The target is a PAS domain S-box protein: MLELAVVMNAQGVVEEWTPPAVEFFGFSAEEAVGKSLGDLIVPEALRPYHDMGFKRYVQTRQAHCVGFVVEIEALHKDGRLVPIEMKILPTEASEDLLFQAHIRRLTPES

The starting antibody Fv, numbered sequentially along each chain: VH: EVQLVESGGGLIQPGGSLRLSCAASGLTSSNSLMHWVRQAPGKGLEWVSVLVDEQLIKYADSVKGRFTISRNNSKNTLYLQMNSLRAEDTAIYYCARDKDFSSDSWGQGTLVTVSS VL: DIQMTQSPSSVSASVGDRVTITCRASQGINDWLAWYQQKPGKAPQLLIYAADELQSGVPPRFSGSGSGTDFTLTITSLQPEDFASYYCQQLNFLLPTTFGGGTKVEIK

Co-folded model of the target and the binder:
Amino acid sequence: MLELAVVMNAQGVVEEWTPPAVEFFGFSAEEAVGKSLGDLIVPEALRPYHDMGFKRYVQTRQAHCVGFVVEIEALHKDGRLVPIEMKILPTEASEDLLFQAHIRRLTPES
Amino acid sequence: EVQLVESGGGLIQPGGSLRLSCAASGLTSSNSLMHWVRQAPGKGLEWVSVLVDEQLIKYADSVKGRFTISRNNSKNTLYLQMNSLRAEDTAIYYCARDKDFSSDSWGQGTLVTVSS
Amino acid sequence: DIQMTQSPSSVSASVGDRVTITCRASQGINDWLAWYQQKPGKAPQLLIYAADELQSGVPPRFSGSGSGTDFTLTITSLQPEDFASYYCQQLNFLLPTTFGGGTKVEIK
């Protein structure tokens, strides 16, 4: 499948990095957990925009059912760019404010 | 303090080519996003192209296949190679640098006129 | 592409007036929106980024608001130097960025 999910906290720090995410991005769970998702998979020049946008989403509590949606060419560990859509939503039943990032590969145009 | 200076504009006939340059000084980050934005006489701003890095470049549909953005980091210079020019490409062309989530630095613009 | 619909296209106003300019995105753009001021013969200058963050040096009479699809620039007490054209821009860096059509603020 071209979809996967990872878990991060309100600061964008990865808390769960699934086996599909390892396969998709190349980072092991040991490499990813505890790191900023933006630092792992967002190109350096775009990180401030992603990070500020997510921070504002968390602070303003925009419509949670719509989520925070980003279309970006994400970084693989080996430096390759992979076009993705990332939709970030709060988890349903957490006392801690946690977010699930749903990631799918976008089909490249021919 | 960031300064951007565009050059290379002029009068050209349809079908011709021009190469615009944007010389940058005062940049504190080599990873800043660079844009070309144009403005036809009496009209609004139209985004043309962005260079995020050498592997991530985007173009407006109106110029795709005809214009090429590039950068020489050792000279701190952004380029726009414009081929197959048309009358509707007539505009002032600005370069702009993004920092802190916005285009906070702009050059003065260089005029490109495409006319018979 | 994300279309940005900016209104009004022009407004005639007097010094001291409150001026409101709106932009609407054809789809959600979070708060990735900037506002620019452009005086005749000059390059645009940044006023507001991230929908509501004032750029350094911009007078507090300028403010921005909105998120998602609907955004507003407000000038609470128009000054002589504010007669200019204003543009919004959405900043989605995977997709082409786009500008609103512009609003010319003219002296009455």
């Amino acid at each position: 499948m071209l979809e996967l999910a990872v878990v991060m906290n309100a600061q964008g720090v990865v808390e769960e990095w699934t086996p599909p995410a390892v396969e998709f991005f190349g980072f092991s769970a040991e490499e990813a957990v505890g790191k900023s998702l933006g630092d792992l998979i967002v190109p350096e020049a775009l990180r401030p925009y992603h990070d500020m946008g997510f921070k504002r989403y968390v602070q303003t509590r925009q419509a949670h059912c719509v989520g925070f949606v980003v279309e970006i060419e994400a970084l693989h560990k080996d430096g390759r760019l992979v076009p993705i859509e990332m939709k970030i939503l709060p988890t349903e039943a957490s006392e801690d404010l946690l977010f699930q990032a749903h990631i799918r590969r976008l089909t490249p145009e021919s | 303090e960031v300064q951007l200076v565009e050059s290379g504009g002029g009068l050209i006939q349809p079908g011709g080519s021009l190469r615009l340059s944007c010389a940058a000084s005062g940049l504190t980050s080599s990873n800043s996003l660079m844009h070309w934005v144009r403005q036809a006489p009496g009209k609004g701003l139209e985004w043309v192209s962005v260079l995020v890095d050498e592997q991530l470049i985007k173009y407006a549909d109106s110029v795709k296949g005809r214009f090429t953005i590039s950068r020489n980091n050792s000279k701190n210079t952004l380029y726009l190679q414009m081929n197959s020019l048309r009358a509707e490409d007539t505009a002032i062309y600005y370069c702009a640098r993004d920092k802190d989530f916005s285009s906070d630095s702009w050059g003065q613009g260089t005029l490109v006129t495409v006319s018979s | 592409d994300i279309q940005m619909t900016q209104s009004p296209s022009s407004v005639s106003a007097s010094v001291g007036d409150r001026v409101t300019i709106t932009c609407r995105a054809s789809q959600g753009i979070n708060d990735w929106l900037a506002w620019y001021q452009q005086k005749p013969g000059k390059a645009p200058q940044l006023l507001i980024y991230a929908a509501d963050e004032l750029q350094s040096g911009v007078p507090p009479r300028f403010s921005g608001s909105g998120s998602g699809t609907d955004f507003t620039l407000t000038i609470t007490s128009l000054q002589p130097e504010d007669f200019a054209s204003y543009y919004c821009q959405q900043l989605n860096f995977l997709l082409p960025t786009t500008f609103g059509g512009g609003t010319k603020v003219e002296i009455k």

Every structure and outcome here is predicted, and none rests on measured binding.

Mutating heavy-chain aspartate 98 to glutamate and light-chain phenylalanine 93 to leucine is predicted to leave affinity about the same. Glu98 lies against target Tyr49 and makes a backbone hydrogen bond with it, while Leu93 touches target Leu46 and Tyr49. The starting design has no reliable pose for comparing contacts. It remains the template, the best design so far.

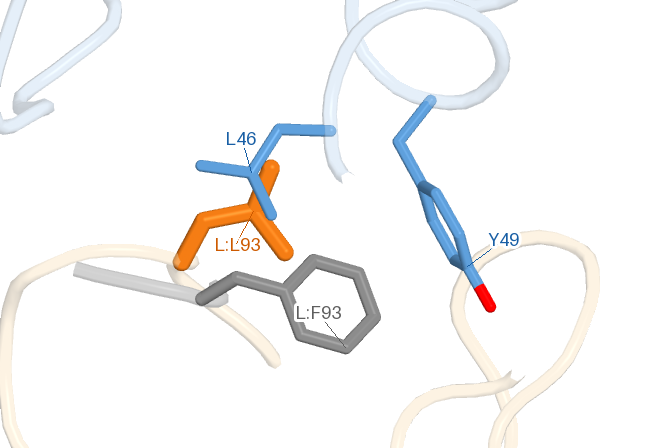
Light-chain phenylalanine 93 (gray) to leucine (orange), with target Leu46 and Tyr49 (blue). Dashes in these pictures mark polar contacts in a single prediction; some don't hold up in repeat predictions, and the text doesn't count them.

Relative to the template, heavy-chain glutamine 55 to arginine with light-chain phenylalanine 93 to methionine makes a better predicted binder. Arg55 hydrogen-bonds to the backbone of target Gly79 and rests on Leu81. Flexible, nonpolar Met93 fits against target Leu46, Tyr49 and His50. Either mutation could be responsible, and both enter the template.

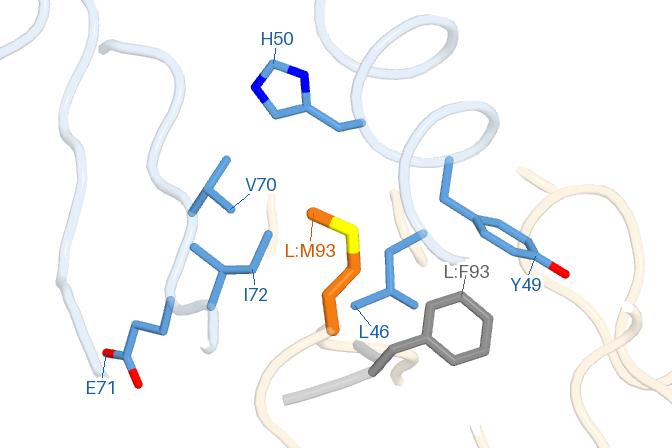
Light-chain phenylalanine 93 to methionine, near target Leu46, Tyr49 and His50.

In the variant combining heavy-chain asparagine 31 to leucine, heavy-chain valine 52 to leucine and light-chain asparagine 30 to glycine, predicted recognition is far poorer. In the template, Asn31 touches target Ala45, Val52 touches target Leu46, and Asn30 meets target Phe68 while hydrogen-bonding to the Val69 backbone. Glycine removes a side chain and the leucines may crowd their sites, but the variant cannot be placed reliably, so the cause is uncertain. The template stays.

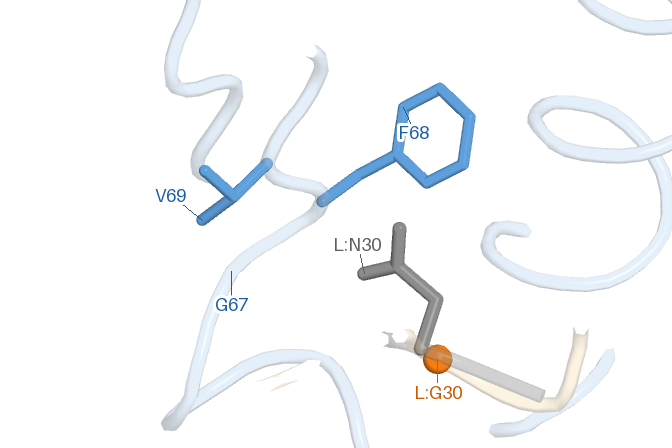
Overlay of light-chain asparagine 30 to glycine, with target Gly67, Phe68 and Val69.

In this binder, light-chain proline 96 to arginine boosts predicted binding and is kept. Neither residue touches the target consistently, and heavy-chain Leu56 loses contact with target Glu73, so the contacts do not explain the gain. Replacing a rigid proline may let CDR-L3 settle differently.

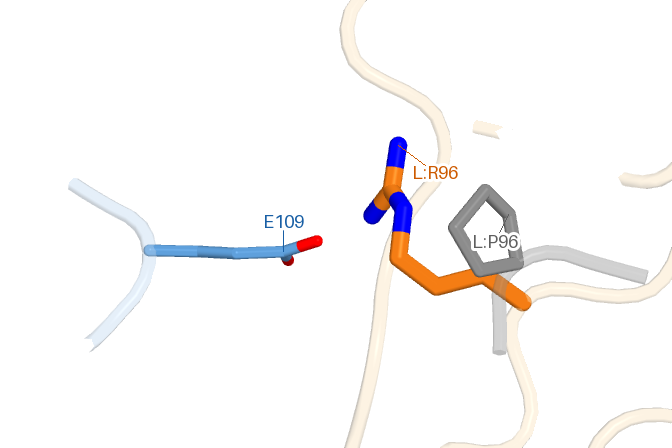
Light-chain proline 96 to arginine, with target Glu109.

What heavy-chain aspartate 98 to serine produces is weaker predicted binding. Serine makes a backbone hydrogen bond with target Tyr49, where aspartate has no lasting contact. Elsewhere the heavy chain gains contacts with target Glu73 and Met52, while the light chain loses contacts with Val70 and Ile72. Those nonpolar losses may outweigh the gains, and the template is unchanged.

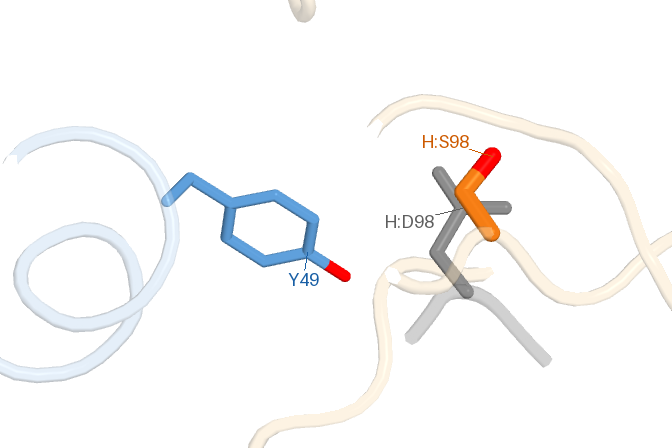
Heavy-chain aspartate 98 to serine, beside target Tyr49.

Incorporating light-chain asparagine 92 to tyrosine is expected to reduce affinity. The ring reaches target Val69, which asparagine does not, but light-chain Asn30 loses target Phe68 and light-chain Met93 loses target Ile72. The added bulk may displace its neighbors, so Asn92 stays.

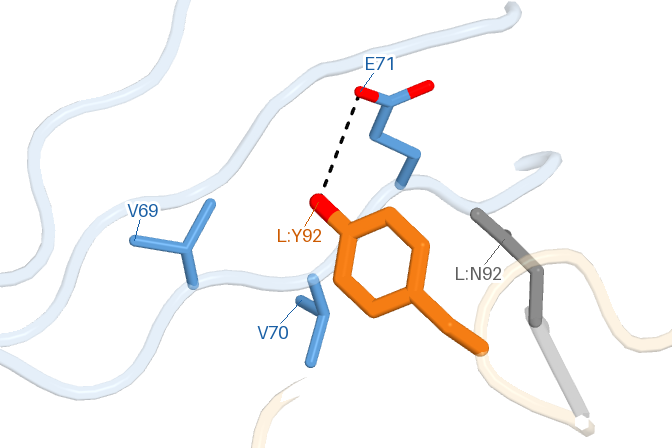
Light-chain asparagine 92 to tyrosine, near target Val69, Val70 and Glu71.

Compared with the template, heavy-chain arginine 55 to valine with heavy-chain leucine 56 to lysine makes a far poorer predicted binder. No reliable pose remains. Valine's side chain cannot replace the arginine's hydrogen bond to target Gly79, and lysine puts a charge where leucine grazes target Pro43, Leu46, Glu73 and Leu81, a mostly nonpolar patch. Either could hurt, and neither is kept.

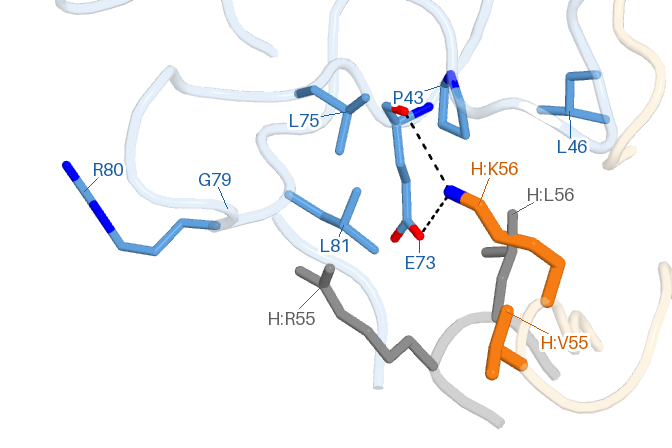
Heavy-chain arginine 55 to valine and leucine 56 to lysine, near target Glu73, Gly79 and Leu81.

In the light-chain leucine 91 to isoleucine variant, predicted recognition improves. Leucine rests on target Tyr49, whereas isoleucine makes no persistent contact in this model, so the contacts leave the gain unexplained. Ile91 joins the template.

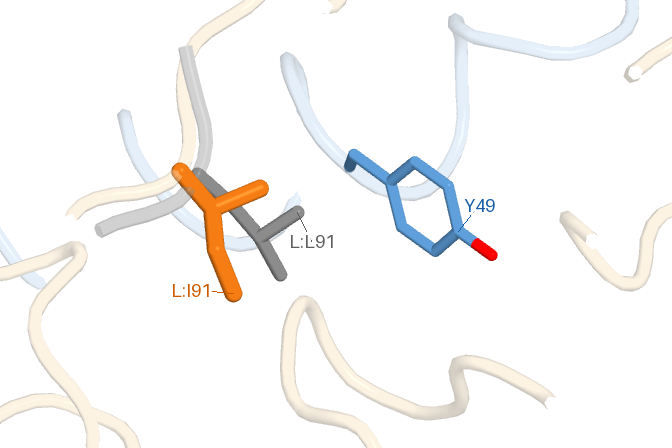
Light-chain leucine 91 to isoleucine, beside target Tyr49.

Together, heavy-chain aspartate 98 to serine, heavy-chain aspartate 104 to methionine and light-chain methionine 93 to leucine boost predicted binding. Ser98 hydrogen-bonds to target Tyr49, which aspartate only brushes, and neither residue at 104 holds a contact. Position 93 trades target Leu46, His50, Val70 and Ile72 for Glu71, while neighboring Leu94 releases target Glu71 and Ile72. Heavy-chain Asn31 and Leu33 gain target Glu44 and Ala45, respectively.

All three mutations are carried forward. Since Ser98 alone is unfavorable in an earlier template, either its effect depends on context or its companions outweigh it.

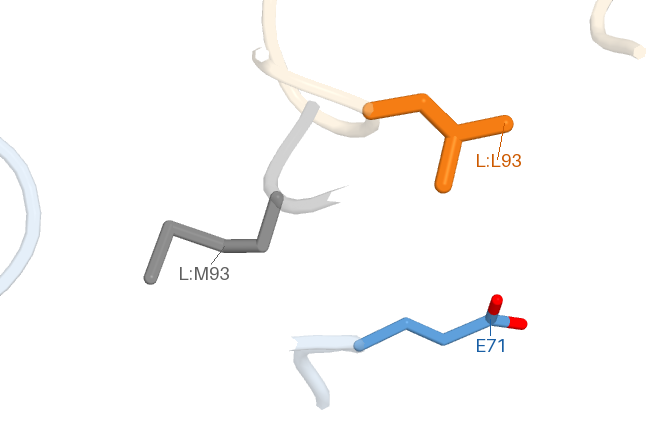
Overlay of light-chain methionine 93 to leucine, with target Glu71.

What the light-chain mutations tryptophan 32 to phenylalanine, aspartate 52 to serine and isoleucine 91 to phenylalanine produce is far weaker predicted binding. The pose shifts, position 32 loses target Tyr49, His50 and Val70, and position 91 loses the Tyr49 contact it has in the current template. Uncharged Ser52 gives up a salt bridge to target Arg56. The blame cannot be divided, and all three are dropped.

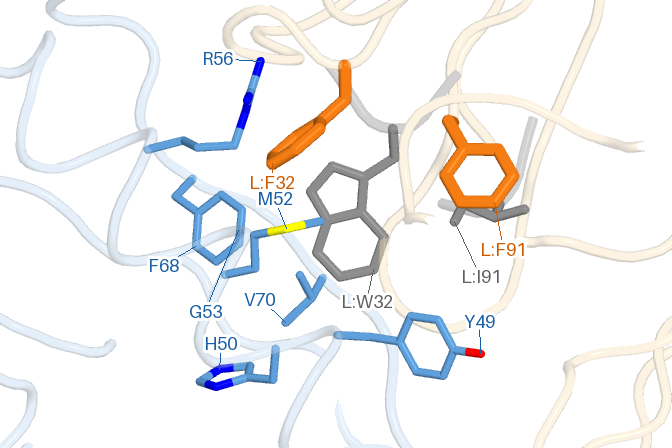
Light-chain tryptophan 32 and isoleucine 91, each to phenylalanine, near target Tyr49, His50 and Phe68.

Incorporating light-chain tryptophan 32 to phenylalanine alone is predicted to reduce affinity. Tryptophan spans target Tyr49, His50, Gly53, Phe68 and Val70, but phenylalanine keeps only Gly53 and Phe68, and light-chain Ile91 also loses target Tyr49. One ring seems too small here, so Trp32 stays. The milder loss suggests that the other two mutations add harm in the preceding variant.

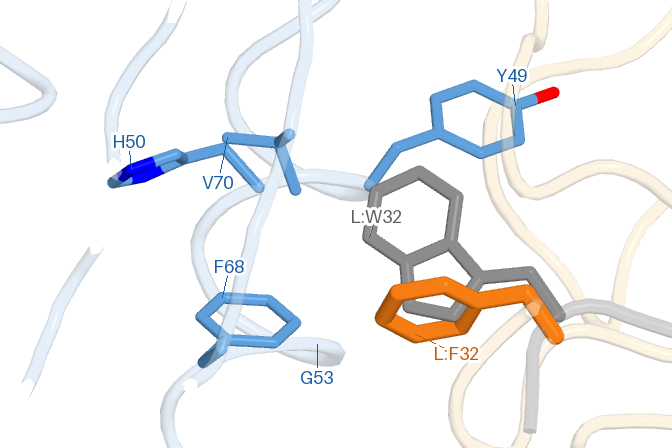
Light-chain tryptophan 32 to phenylalanine, among target Tyr49, His50, Gly53, Phe68 and Val70.

Relative to the template, heavy-chain phenylalanine 101 to methionine makes a roughly equivalent predicted binder. Methionine retains target Tyr49 and Met52 and loses Gly53, suggesting that a long nonpolar side chain can stand in for the ring. The template keeps Phe101.

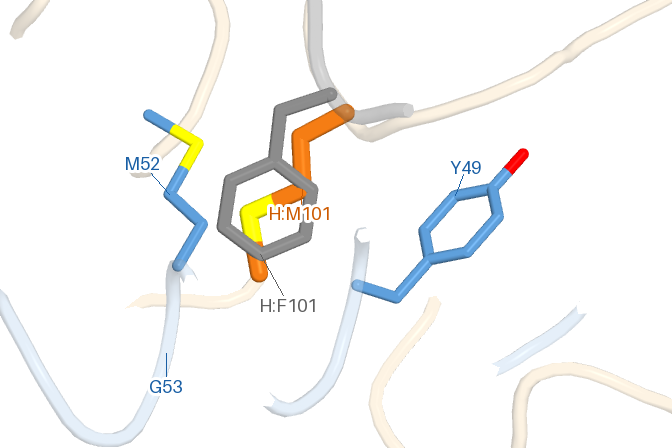
Heavy-chain phenylalanine 101 to methionine, with target Tyr49, Met52 and Gly53.

In the variant with heavy-chain leucine 56 to phenylalanine and light-chain leucine 93 to isoleucine, predicted recognition is far poorer. Phe56 keeps target Leu81 but leaves Glu73 for Pro43, Ala45 and Leu46, and Ile93 loses target Glu71. The antibody moves, separating heavy-chain Asn31 from target Glu44. The new contacts apparently do not compensate, and the variant is set aside.

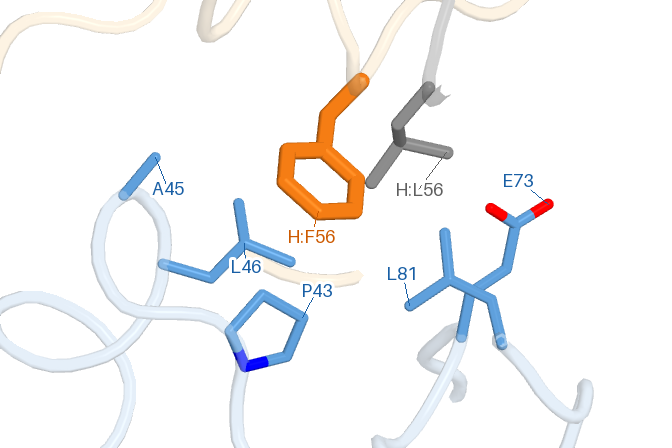
Heavy-chain leucine 56 to phenylalanine, near target Pro43, Ala45, Leu46, Glu73 and Leu81.

In this binder, heavy-chain leucine 56 to glutamate with heavy-chain serine 98 to threonine greatly reduces predicted binding. Glu56 hydrogen-bonds to the backbone of target Glu73 but loses Leu81, and the two acids may repel. Thr98 touches target Tyr49 without serine's hydrogen bond, and heavy-chain Asn31 and Asp100 lose their hydrogen bonds too. Neither mutation is kept.

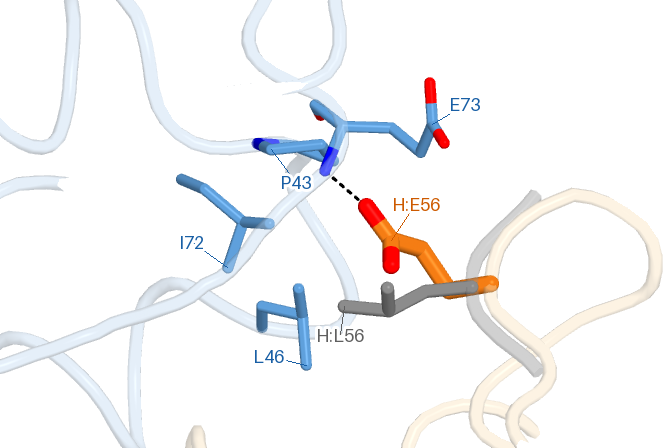
Overlay of heavy-chain leucine 56 to glutamate, with target Pro43, Leu46, Ile72 and Glu73.

What heavy-chain phenylalanine 101 to threonine and light-chain glutamate 53 to aspartate produce is weaker predicted binding. Asp53 preserves the salt bridge to target Arg56, whereas Thr101 keeps target Tyr49 but loses Met52 and Gly53. Light-chain Trp32 also loses target Tyr49 and His50. The small, polar threonine is the likelier cause, though it is not tested alone. The template stands.

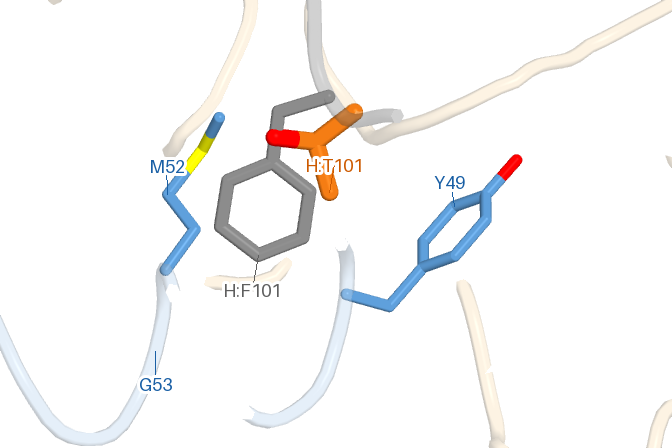
Heavy-chain phenylalanine 101 to threonine, with target Tyr49, Met52 and Gly53.

Incorporating heavy-chain asparagine 31 to serine is expected to leave affinity about the same. Serine still touches target Glu44 and Ala45 but lacks the hydrogen bond to Glu44, which therefore seems to contribute little. Asn31 stays.

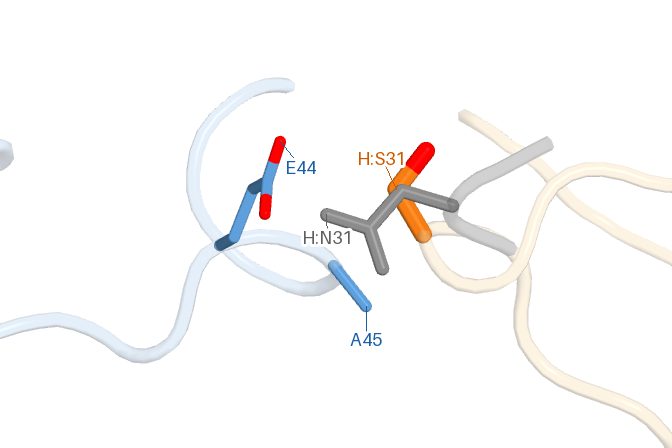
Heavy-chain asparagine 31 to serine, beside target Glu44 and Ala45.

Relative to the template, light-chain tyrosine 49 to valine makes a far poorer predicted binder. This framework tyrosine lies against target Met52, which valine does not reach. Light-chain Trp32 and Ile91 also lose the target's own Tyr49, although CDR-H3 gains backbone hydrogen bonds to it. The framework ring may help seat the light chain, and it is retained.

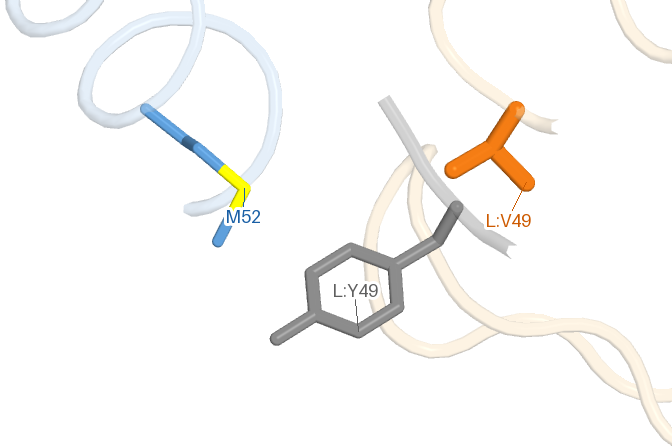
Light-chain tyrosine 49 to valine, beside target Met52.

The best design carries heavy-chain Arg55, Ser98 and Met104 with light-chain Ile91, Leu93 and Arg96. It is predicted to bind far better than the start, with moderate confidence in the modelled interface.

Its sequence is: VH: EVQLVESGGGLIQPGGSLRLSCAASGLTSSNSLMHWVRQAPGKGLEWVSVLVDERLIKYADSVKGRFTISRNNSKNTLYLQMNSLRAEDTAIYYCARSKDFSSMSWGQGTLVTVSS VL: DIQMTQSPSSVSASVGDRVTITCRASQGINDWLAWYQQKPGKAPQLLIYAADELQSGVPPRFSGSGSGTDFTLTITSLQPEDFASYYCQQINLLLRTTFGGGTKVEIK

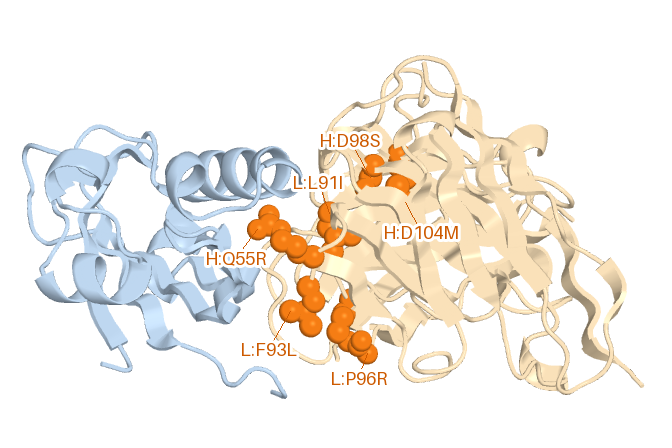
The whole complex, with the target pale blue, the antibody pale orange and the mutated side chains as orange spheres.

The predictions favor a binder that covers the target's helical surface from Leu46 to Gly53 with aromatic and nonpolar side chains. That means tryptophan at light-chain 32, tyrosine at light-chain 49, and phenylalanine or methionine at heavy-chain 101, supported by heavy-chain Leu33 and Val52 and light-chain Ile91 and Leu94. Heavy-chain 56 appears suited to leucine, which reaches target Leu81.

Around this core, the favored design uses polar partners. Light-chain Asp31, Asp52 and Glu53 pair with target Arg56, and heavy-chain Lys58 with target Glu73. Heavy-chain Arg55 and light-chain Asn30 hydrogen-bond to the target backbone, and heavy-chain Ser98 to target Tyr49. Heavy-chain 31 accepts asparagine or serine. Light-chain Arg96 is favored without any lasting contact.

The predictions argue against shrinking the aromatics at light-chain 32 and 49 or placing tyrosine at light-chain 92. Less certainly, because the mutations come in combination, they disfavor charge or extra bulk at heavy-chain 56 and the removal of heavy-chain Arg55, light-chain Asn30 or light-chain Asp52.